# Side-chain substitutions in a minibinder against UPF0352 protein CWE09_03945

The site on UPF0352 protein CWE09_03945 poses a mixed chemical problem. Hydrophobic side chains lie among glutamines, serines and lysines, spread over helices and loops, so a binder has to cover the nonpolar surface while leaving the polar groups a partner or access to water. The binder here has 81 residues and three helices.

Target sequence: MPIVSKYSQQQQDQLLEEVLAPLENNQVPVDLCMMTLGNAVSNVINRGISADKREAVAEQFSRILLQSVQSSKK

Starting binder sequence: SLMSRRELVWLFLEFYFNMLRAQNREAKRLEEAGREKEAEAARRVIEENARSMEDFVRKTPMPEGLGEVAQAMLAEIRAAQ

This is the structural model for those sequences.
């Protein structure tokens, strides 16, 4: 069955590269990178998601983020 | 321009899918580098996270058509291993 992704992989990869490039090119330290990207996510949520859904969306986003950075523990 | 419930559910399916594809690429990089024990550990993480995606799908009422999208995403991930 073919995959129906809402956005092409090329579009997603290019956007990620464009977001990260100024941070990498300016050698921004990791703590400032994380603060900046976290504020960007919060800003997008507050602009794009109704107030009554923001907490649930942030919780699910954080859960997936945690899973994306985890290593095997066992 | 607020996101609908359908768009939010699709966002999380896409987020899971992107995470799993990135993890598949890392597991394959380790395998090609001859780092087989690390590749095996990475593949276990992929399976754990694929099951987490299945749990999300099971617990979330799926908007029309998105159950099929989720199953296709999971099938692609498992076939790539």
């Amino acid at each position: 069955m073919p995959i129906v992704s809402k956005y092409s992989q090329q579009q997603q990869d290019q956007l990620l590269e464009e977001v990260l490039a100024p941070l990498e090119n300016n050698q921004v330290p990791v703590d400032l990178c994380m603060m900046t990207l976290g504020n960007a996510v919060s800003n997008v949520i507050n602009r794009g998601i109704s107030a009554d859904k923001r907490e649930a969306v942030a919780e699910q986003f954080s859960r997936i983020l945690l899973q994306s950075v985890q290593s095997s523990k066992k | 321009s607020l996101m609908s419930r359908r768009e939010l559910v699709w966002l999380f399916l896409e987020f899971y899918f992107n995470m799993l594809r990135a993890q598949n690429r890392e597991a394959k990089r380790l395998e090609e580098a001859g780092r087989e024990k690390e590749a095996e550990a990475a593949r276990r993480v992929i399976e754990e996270n694929a099951r987490s995606m299945e749990d999300f799908v099971r617990k979330t009422p799926m908007p029309e058509g998105l159950g099929e999208v989720a199953q296709a995403m999971l099938a692609e991930i498992r076939a790539a291993q």

All structures, and every judgment that binding rises, falls or holds steady, come from computation rather than measurement. Each trial makes one substitution in the best design so far and is compared with that design.

## 1. Glu76 to Phe

Changing Glu76 to Phe in the binder's third helix is expected to help. The glutamate has no lasting contact with the target, whereas the phenylalanine rests against target Met1 and Pro2. The ring probably gives these nonpolar N-terminal residues a surface that a carboxylate cannot offer. Phe76 is carried forward.

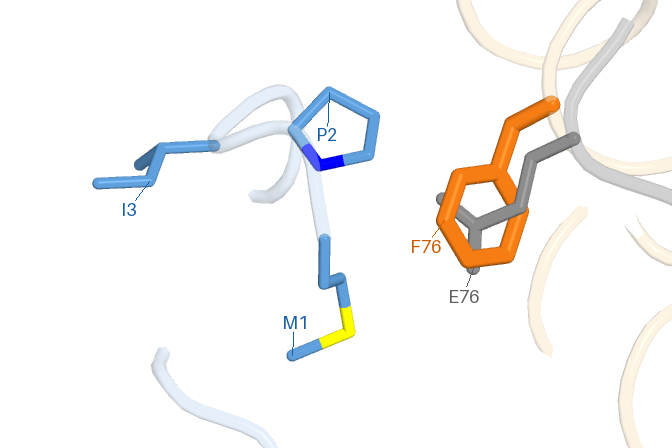
Glu76 to Phe, with the old side chain in gray, the new one in orange, and target Met1, Pro2 and Ile3 in blue. Throughout, dashed lines are the polar contacts of just the one model drawn; some don't hold up in repeat predictions, and the text doesn't count them.

## 2. Asn18 to Ala

Asn18 to Ala, in the first helix, comes out far behind in the prediction. Asparagine hydrogen-bonds to target Gln12, which alanine's methyl group cannot do. Losing that bond is a plausible cause, although the variant cannot be placed reliably on the target. Asn18 stays.

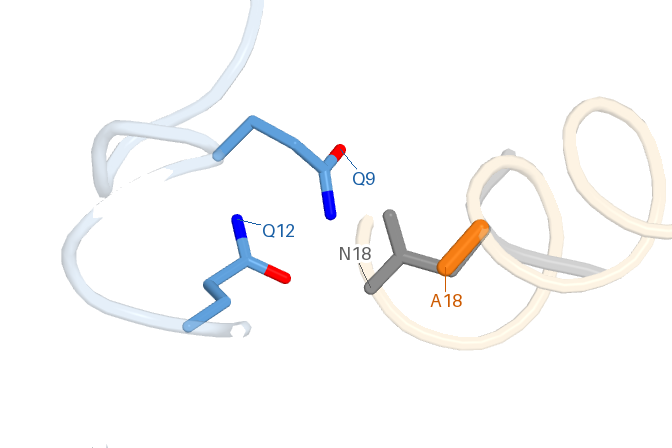
Asn18 to Ala, overlaid on the earlier design's pose, with target Gln9 and Gln12.

## 3. Leu8 to Ile

With Leu8 to Ile in the first helix, predicted binding is improved. Both isomers lie against target Ile49 and Val57, so the contacts alone do not explain the gain. Branching closer to the backbone may fit this hydrophobic patch more snugly. Ile8 is kept.

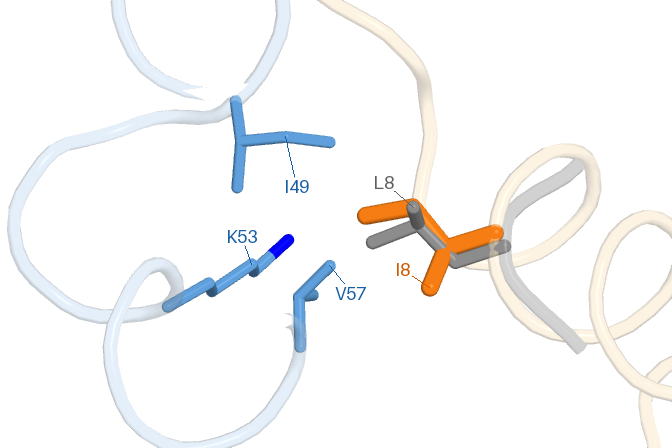
Leu8 to Ile beside target Ile49, Lys53 and Val57.

## 4. Asn49 to Gln

Asn49 to Gln, in the second helix, leaves predicted binding essentially unchanged. Asparagine only grazes target Gln67, and the longer amide grazes both Gln67 and Ser68. Binder Met19 also gains contact with target Ile64, without evident benefit. The design keeps Asn49.

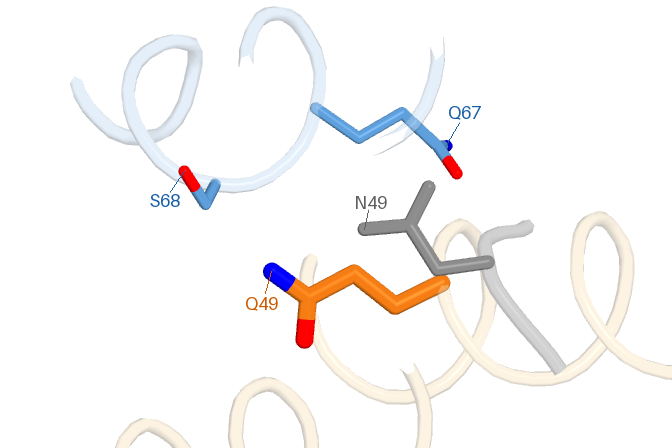
Asn49 to Gln near target Gln67 and Ser68.

## 5. Phe15 to Leu

The variant with Phe15 to Leu, in the first helix, outperforms the best design so far in silico. Either side chain meets target Phe61 and Ile64, leaving the reason open. One possibility is that the smaller leucine settles more easily against the same nonpolar partners. Leu15 is carried forward.

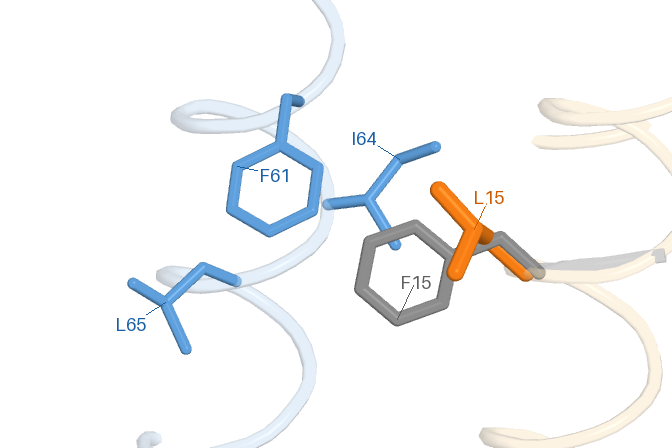
Phe15 to Leu with target Phe61, Ile64 and Leu65.

## 6. Ala50 to Phe

For Ala50 to Phe in the second helix, the predicted effect is strongly negative. Alanine makes no persistent target contact, and the variant has no dependable bound arrangement. Contacts cannot explain this, though a large ring might crowd the binder's own helices. Ala50 remains.

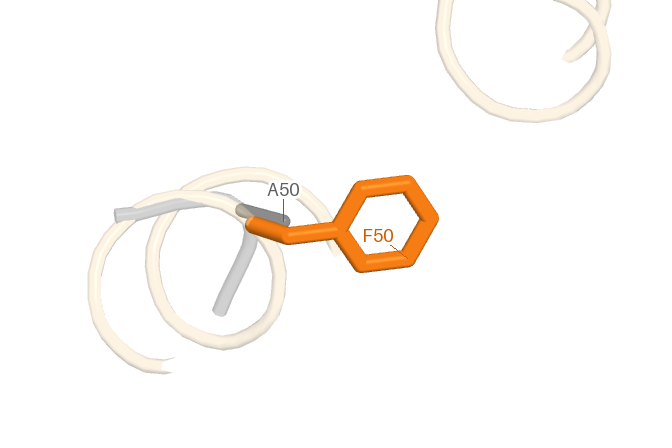
Ala50 to Phe, overlaid on the earlier design's pose, with no target residue near enough to draw.

## 7. Phe12 to Leu

Changing Phe12 to Leu in the first helix is expected to hurt. The ring spans target Val57, Gln60, Phe61 and Ile64, while leucine reaches only Gln60. Binder Met3 also loses target Ile49, and binder Ile8 loses target Val57. The broad aromatic face appears to help seat its neighbors as well as itself, and Phe12 stays.

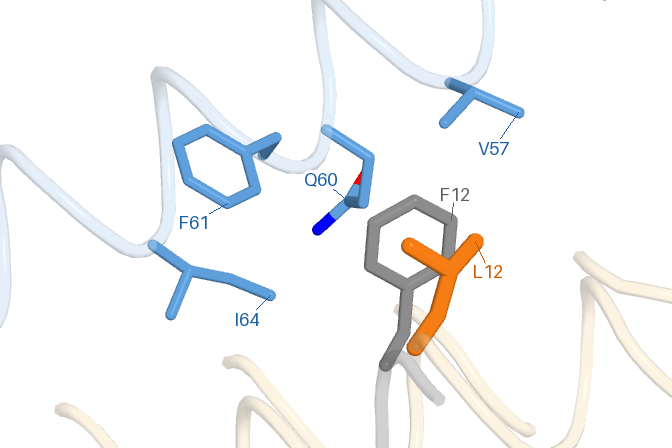
Phe12 to Leu with target Val57, Gln60, Phe61 and Ile64.

## 8. Ala41 to Trp

Ala41 to Trp, in the second helix, comes out about level in the prediction. Alanine brushes target Lys74, whereas tryptophan lies against target Ser71 and Ser72. Small polar residues near the chain's end probably offer an indole little hydrophobic reward. The substitution is not kept.

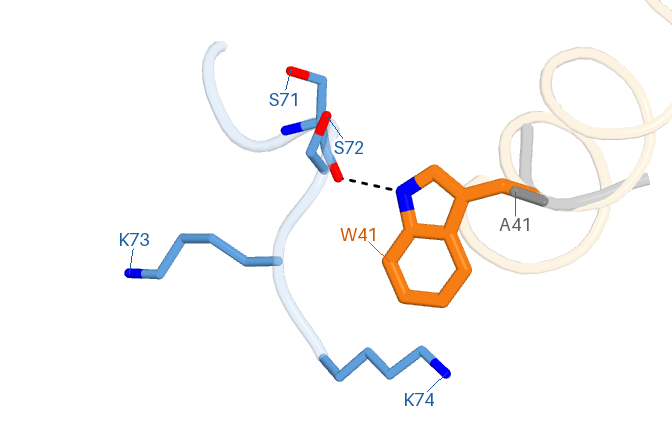
Ala41 to Trp near target Ser71, Ser72, Lys73 and Lys74.

## 9. Asn18 to Ala

Asn18 to Ala, now in a design carrying Ile8 and Leu15, again underperforms by a wide margin in silico. The amide that bonds to target Gln12 is gone, and the variant's placement is uncertain. The changed hydrophobic side chains apparently cannot compensate, so Asn18 is retained.

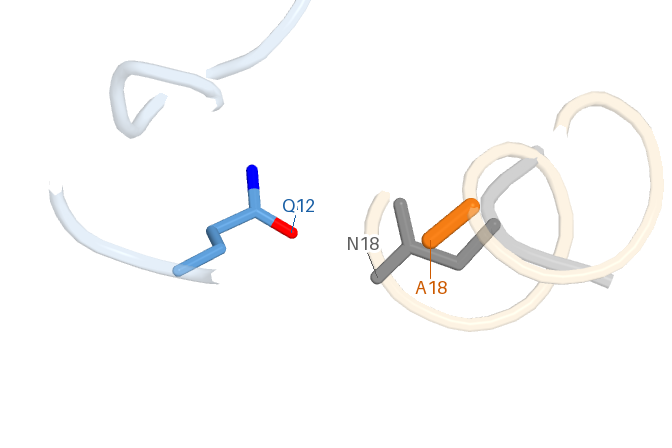
Asn18 to Ala, superimposed on the earlier design's pose, with target Gln12.

## 10. Gln23 to Met

Predicted binding is sharply reduced by Gln23 to Met in the first helix. Glutamine makes only light contact with target Gln67 and Ser68, and the variant yields no trustworthy complex to compare. Such faint contacts hardly explain the loss, although an amide offers hydrogen bonding that methionine largely lacks. Gln23 stays.

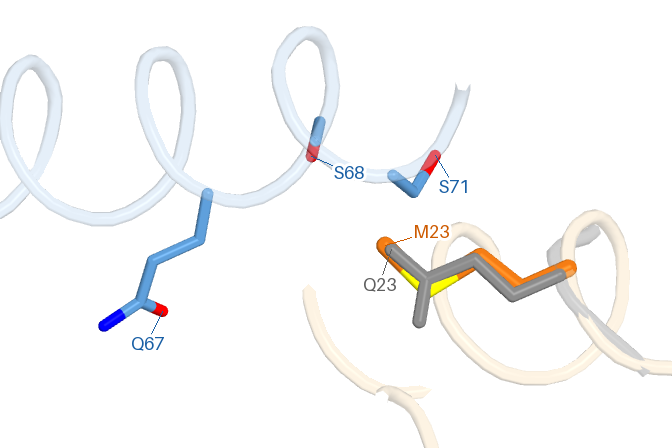
Gln23 to Met, overlaid on the earlier design's pose, with target Gln67, Ser68 and Ser71.

## 11. Ala42 to Leu

Ala42 to Leu, in the second helix, is expected to hurt considerably. Alanine has no stable target partner, and the leucine variant cannot be positioned with confidence. The position may lack room for a larger side chain, but no contact shows this. Ala42 is retained.

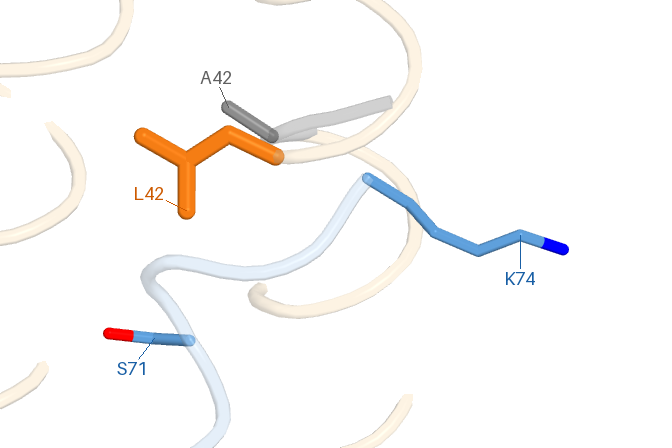
Ala42 to Leu, superimposed on the earlier design's pose, with target Ser71 and Lys74.

## 12. Met3 to Asn

In the binder's N-terminal loop, Met3 to Asn has a strongly negative predicted effect. Methionine leans on target Ile49 while its backbone hydrogen-bonds to that of target Gly48. Asparagine trades these for a backbone hydrogen bond with target Lys53.

Binder Leu2 exchanges its packing against target Gly48 and Ser50 for backbone hydrogen bonds, and binder Phe12 loses target Phe61. The loop seems to shift without its hydrophobic anchor, at a cost the new bonds do not repay. Met3 stays.

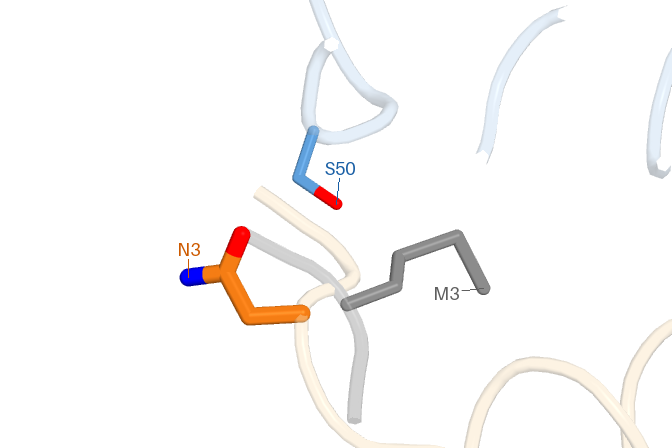
Met3 to Asn, with the old binder overlaid on the new pose, beside target Ser50.

## 13. Phe56 to Val

Phe56 to Val, in the second helix, falls far behind in the prediction. The ring lies along target Gln60, and with valine the binding arrangement is unresolved. A short, branched side chain probably cannot cover the same surface. Phe56 remains.

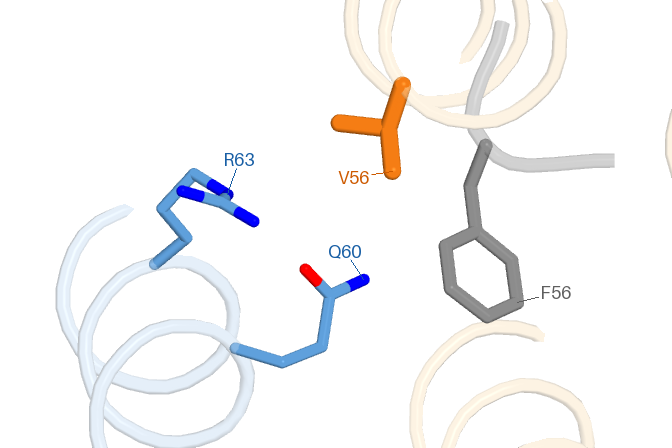
Phe56 to Val with target Gln60 and Arg63.

## 14. Leu2 to Ile

The predicted effect of Leu2 to Ile, in the N-terminal loop, is roughly neutral. Leucine contacts target Gly48, Ile49 and Ser50, and isoleucine keeps Gly48 and Ser50. Reaching Ile49 from this position therefore seems to matter little. Leu2 stays in place.

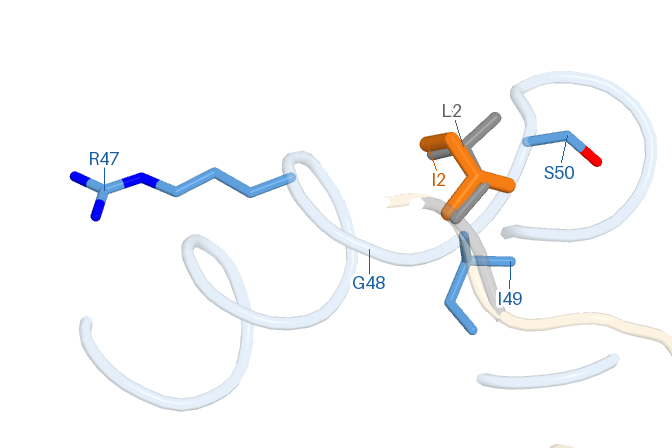
Leu2 to Ile beside target Arg47, Gly48, Ile49 and Ser50.

## 15. Phe12 to Val

Phe12 to Val, in the first helix, underperforms in silico. Like leucine, valine keeps target Gln60 but gives up Val57, Phe61 and Ile64. Binder Ile8 gains target Lys53 and binder Met19 gains target Ile64, while binder Asn18 loses its hydrogen bond to target Gln12. Both aliphatic replacements suggest that this patch calls for the ring's breadth, and Phe12 is retained.

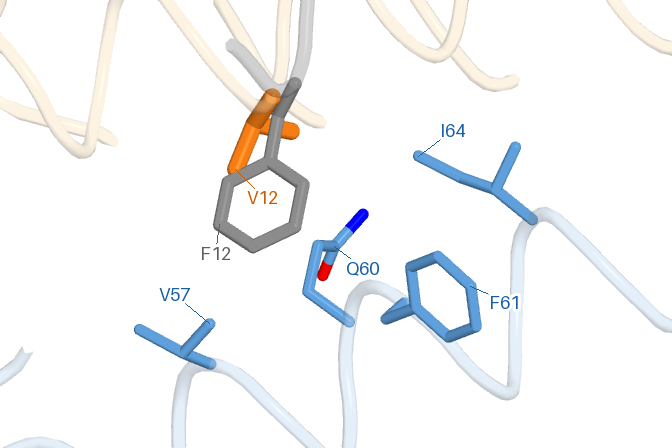
Phe12 to Val with target Val57, Gln60, Phe61 and Ile64.

## 16. Arg5 to Asp

Arg5 to Asp, near the start of the first helix, comes out ahead in the prediction. Arginine sits just within reach of target Lys53, which is also positively charged, whereas aspartate forms a salt bridge with it. Replacing likely repulsion with attraction plausibly accounts for the gain. Asp5 is carried forward.

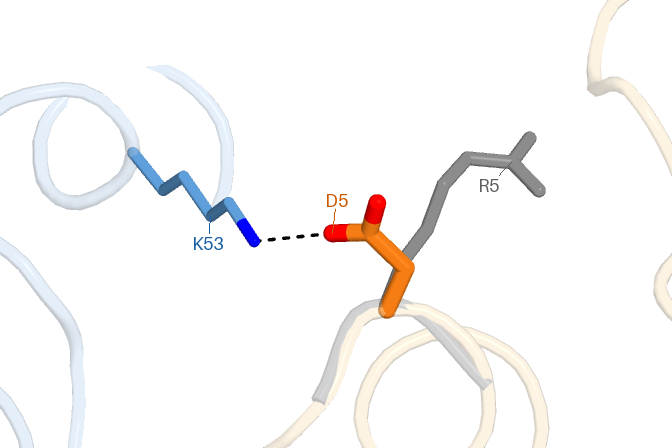
Arg5 to Asp beside target Lys53.

## 17. Phe56 to Gln

With Phe56 to Gln in the second helix, predicted binding is greatly reduced. Close contact with target Gln60 dwindles to a light touch, and binder Tyr16 loses its hydrogen bond to the same residue. Together with the valine result, this suggests that a large, flat side chain helps hold Gln60 in place. Phe56 stays.

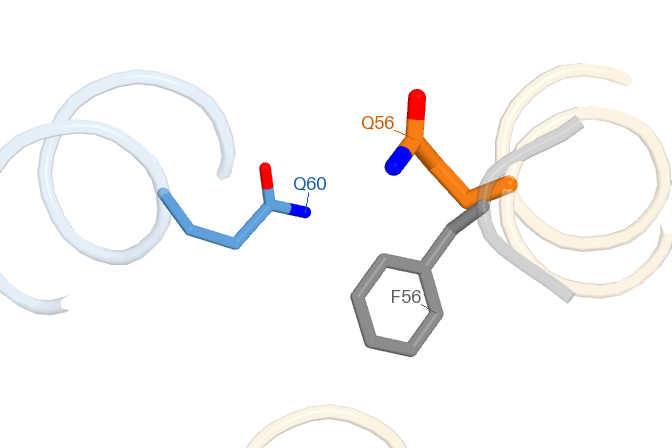
Phe56 to Gln beside target Gln60.

## The resulting design

The best design overall combines Arg5 to Asp, Leu8 to Ile, Phe15 to Leu and Glu76 to Phe. It comes out far ahead of the start in the prediction, and its interface is modelled with confidence.

Final binder sequence: SLMSDREIVWLFLELYFNMLRAQNREAKRLEEAGREKEAEAARRVIEENARSMEDFVRKTPMPEGLGEVAQAMLAFIRAAQ

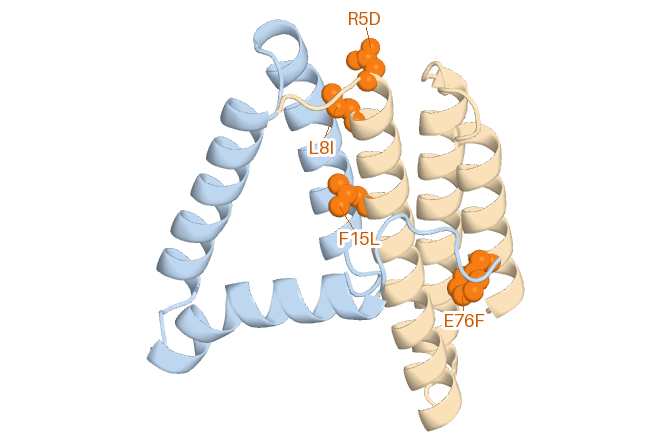
The whole final complex, with the target in pale blue, the binder in pale orange and side chains that differ from the start as orange spheres.

## What this target wants from a binder

The predictions favor a hydrophobic center with shapes matched to each position. Binder Phe12 spans target Val57, Gln60, Phe61 and Ile64, flanked by aliphatic Ile8 against target Ile49 and Val57 and by Leu15 against target Phe61 and Ile64. Further out, they favor nonpolar Met3 on target Ile49, and aromatic rings at binder positions 56 and 76 against target Gln60 and Met1, respectively.

Around this center, the predictions favor complementary polar groups: an acid at binder position 5 for target Lys53, an amide at 18 for target Gln12, and an amide at 23, which bonds to the backbone of target Gln67 in the final model. Binder Glu14, Tyr16, Arg21 and Ser52 add hydrogen bonds whose importance is untested.

The substitutions tried at binder positions 2, 41 and 49 make little computed difference. The changes to avoid, by these predictions, are shrinking the rings at 12 or 56, making position 3 polar, removing the amides at 18 or 23, and putting bulky side chains in place of Ala42 or Ala50.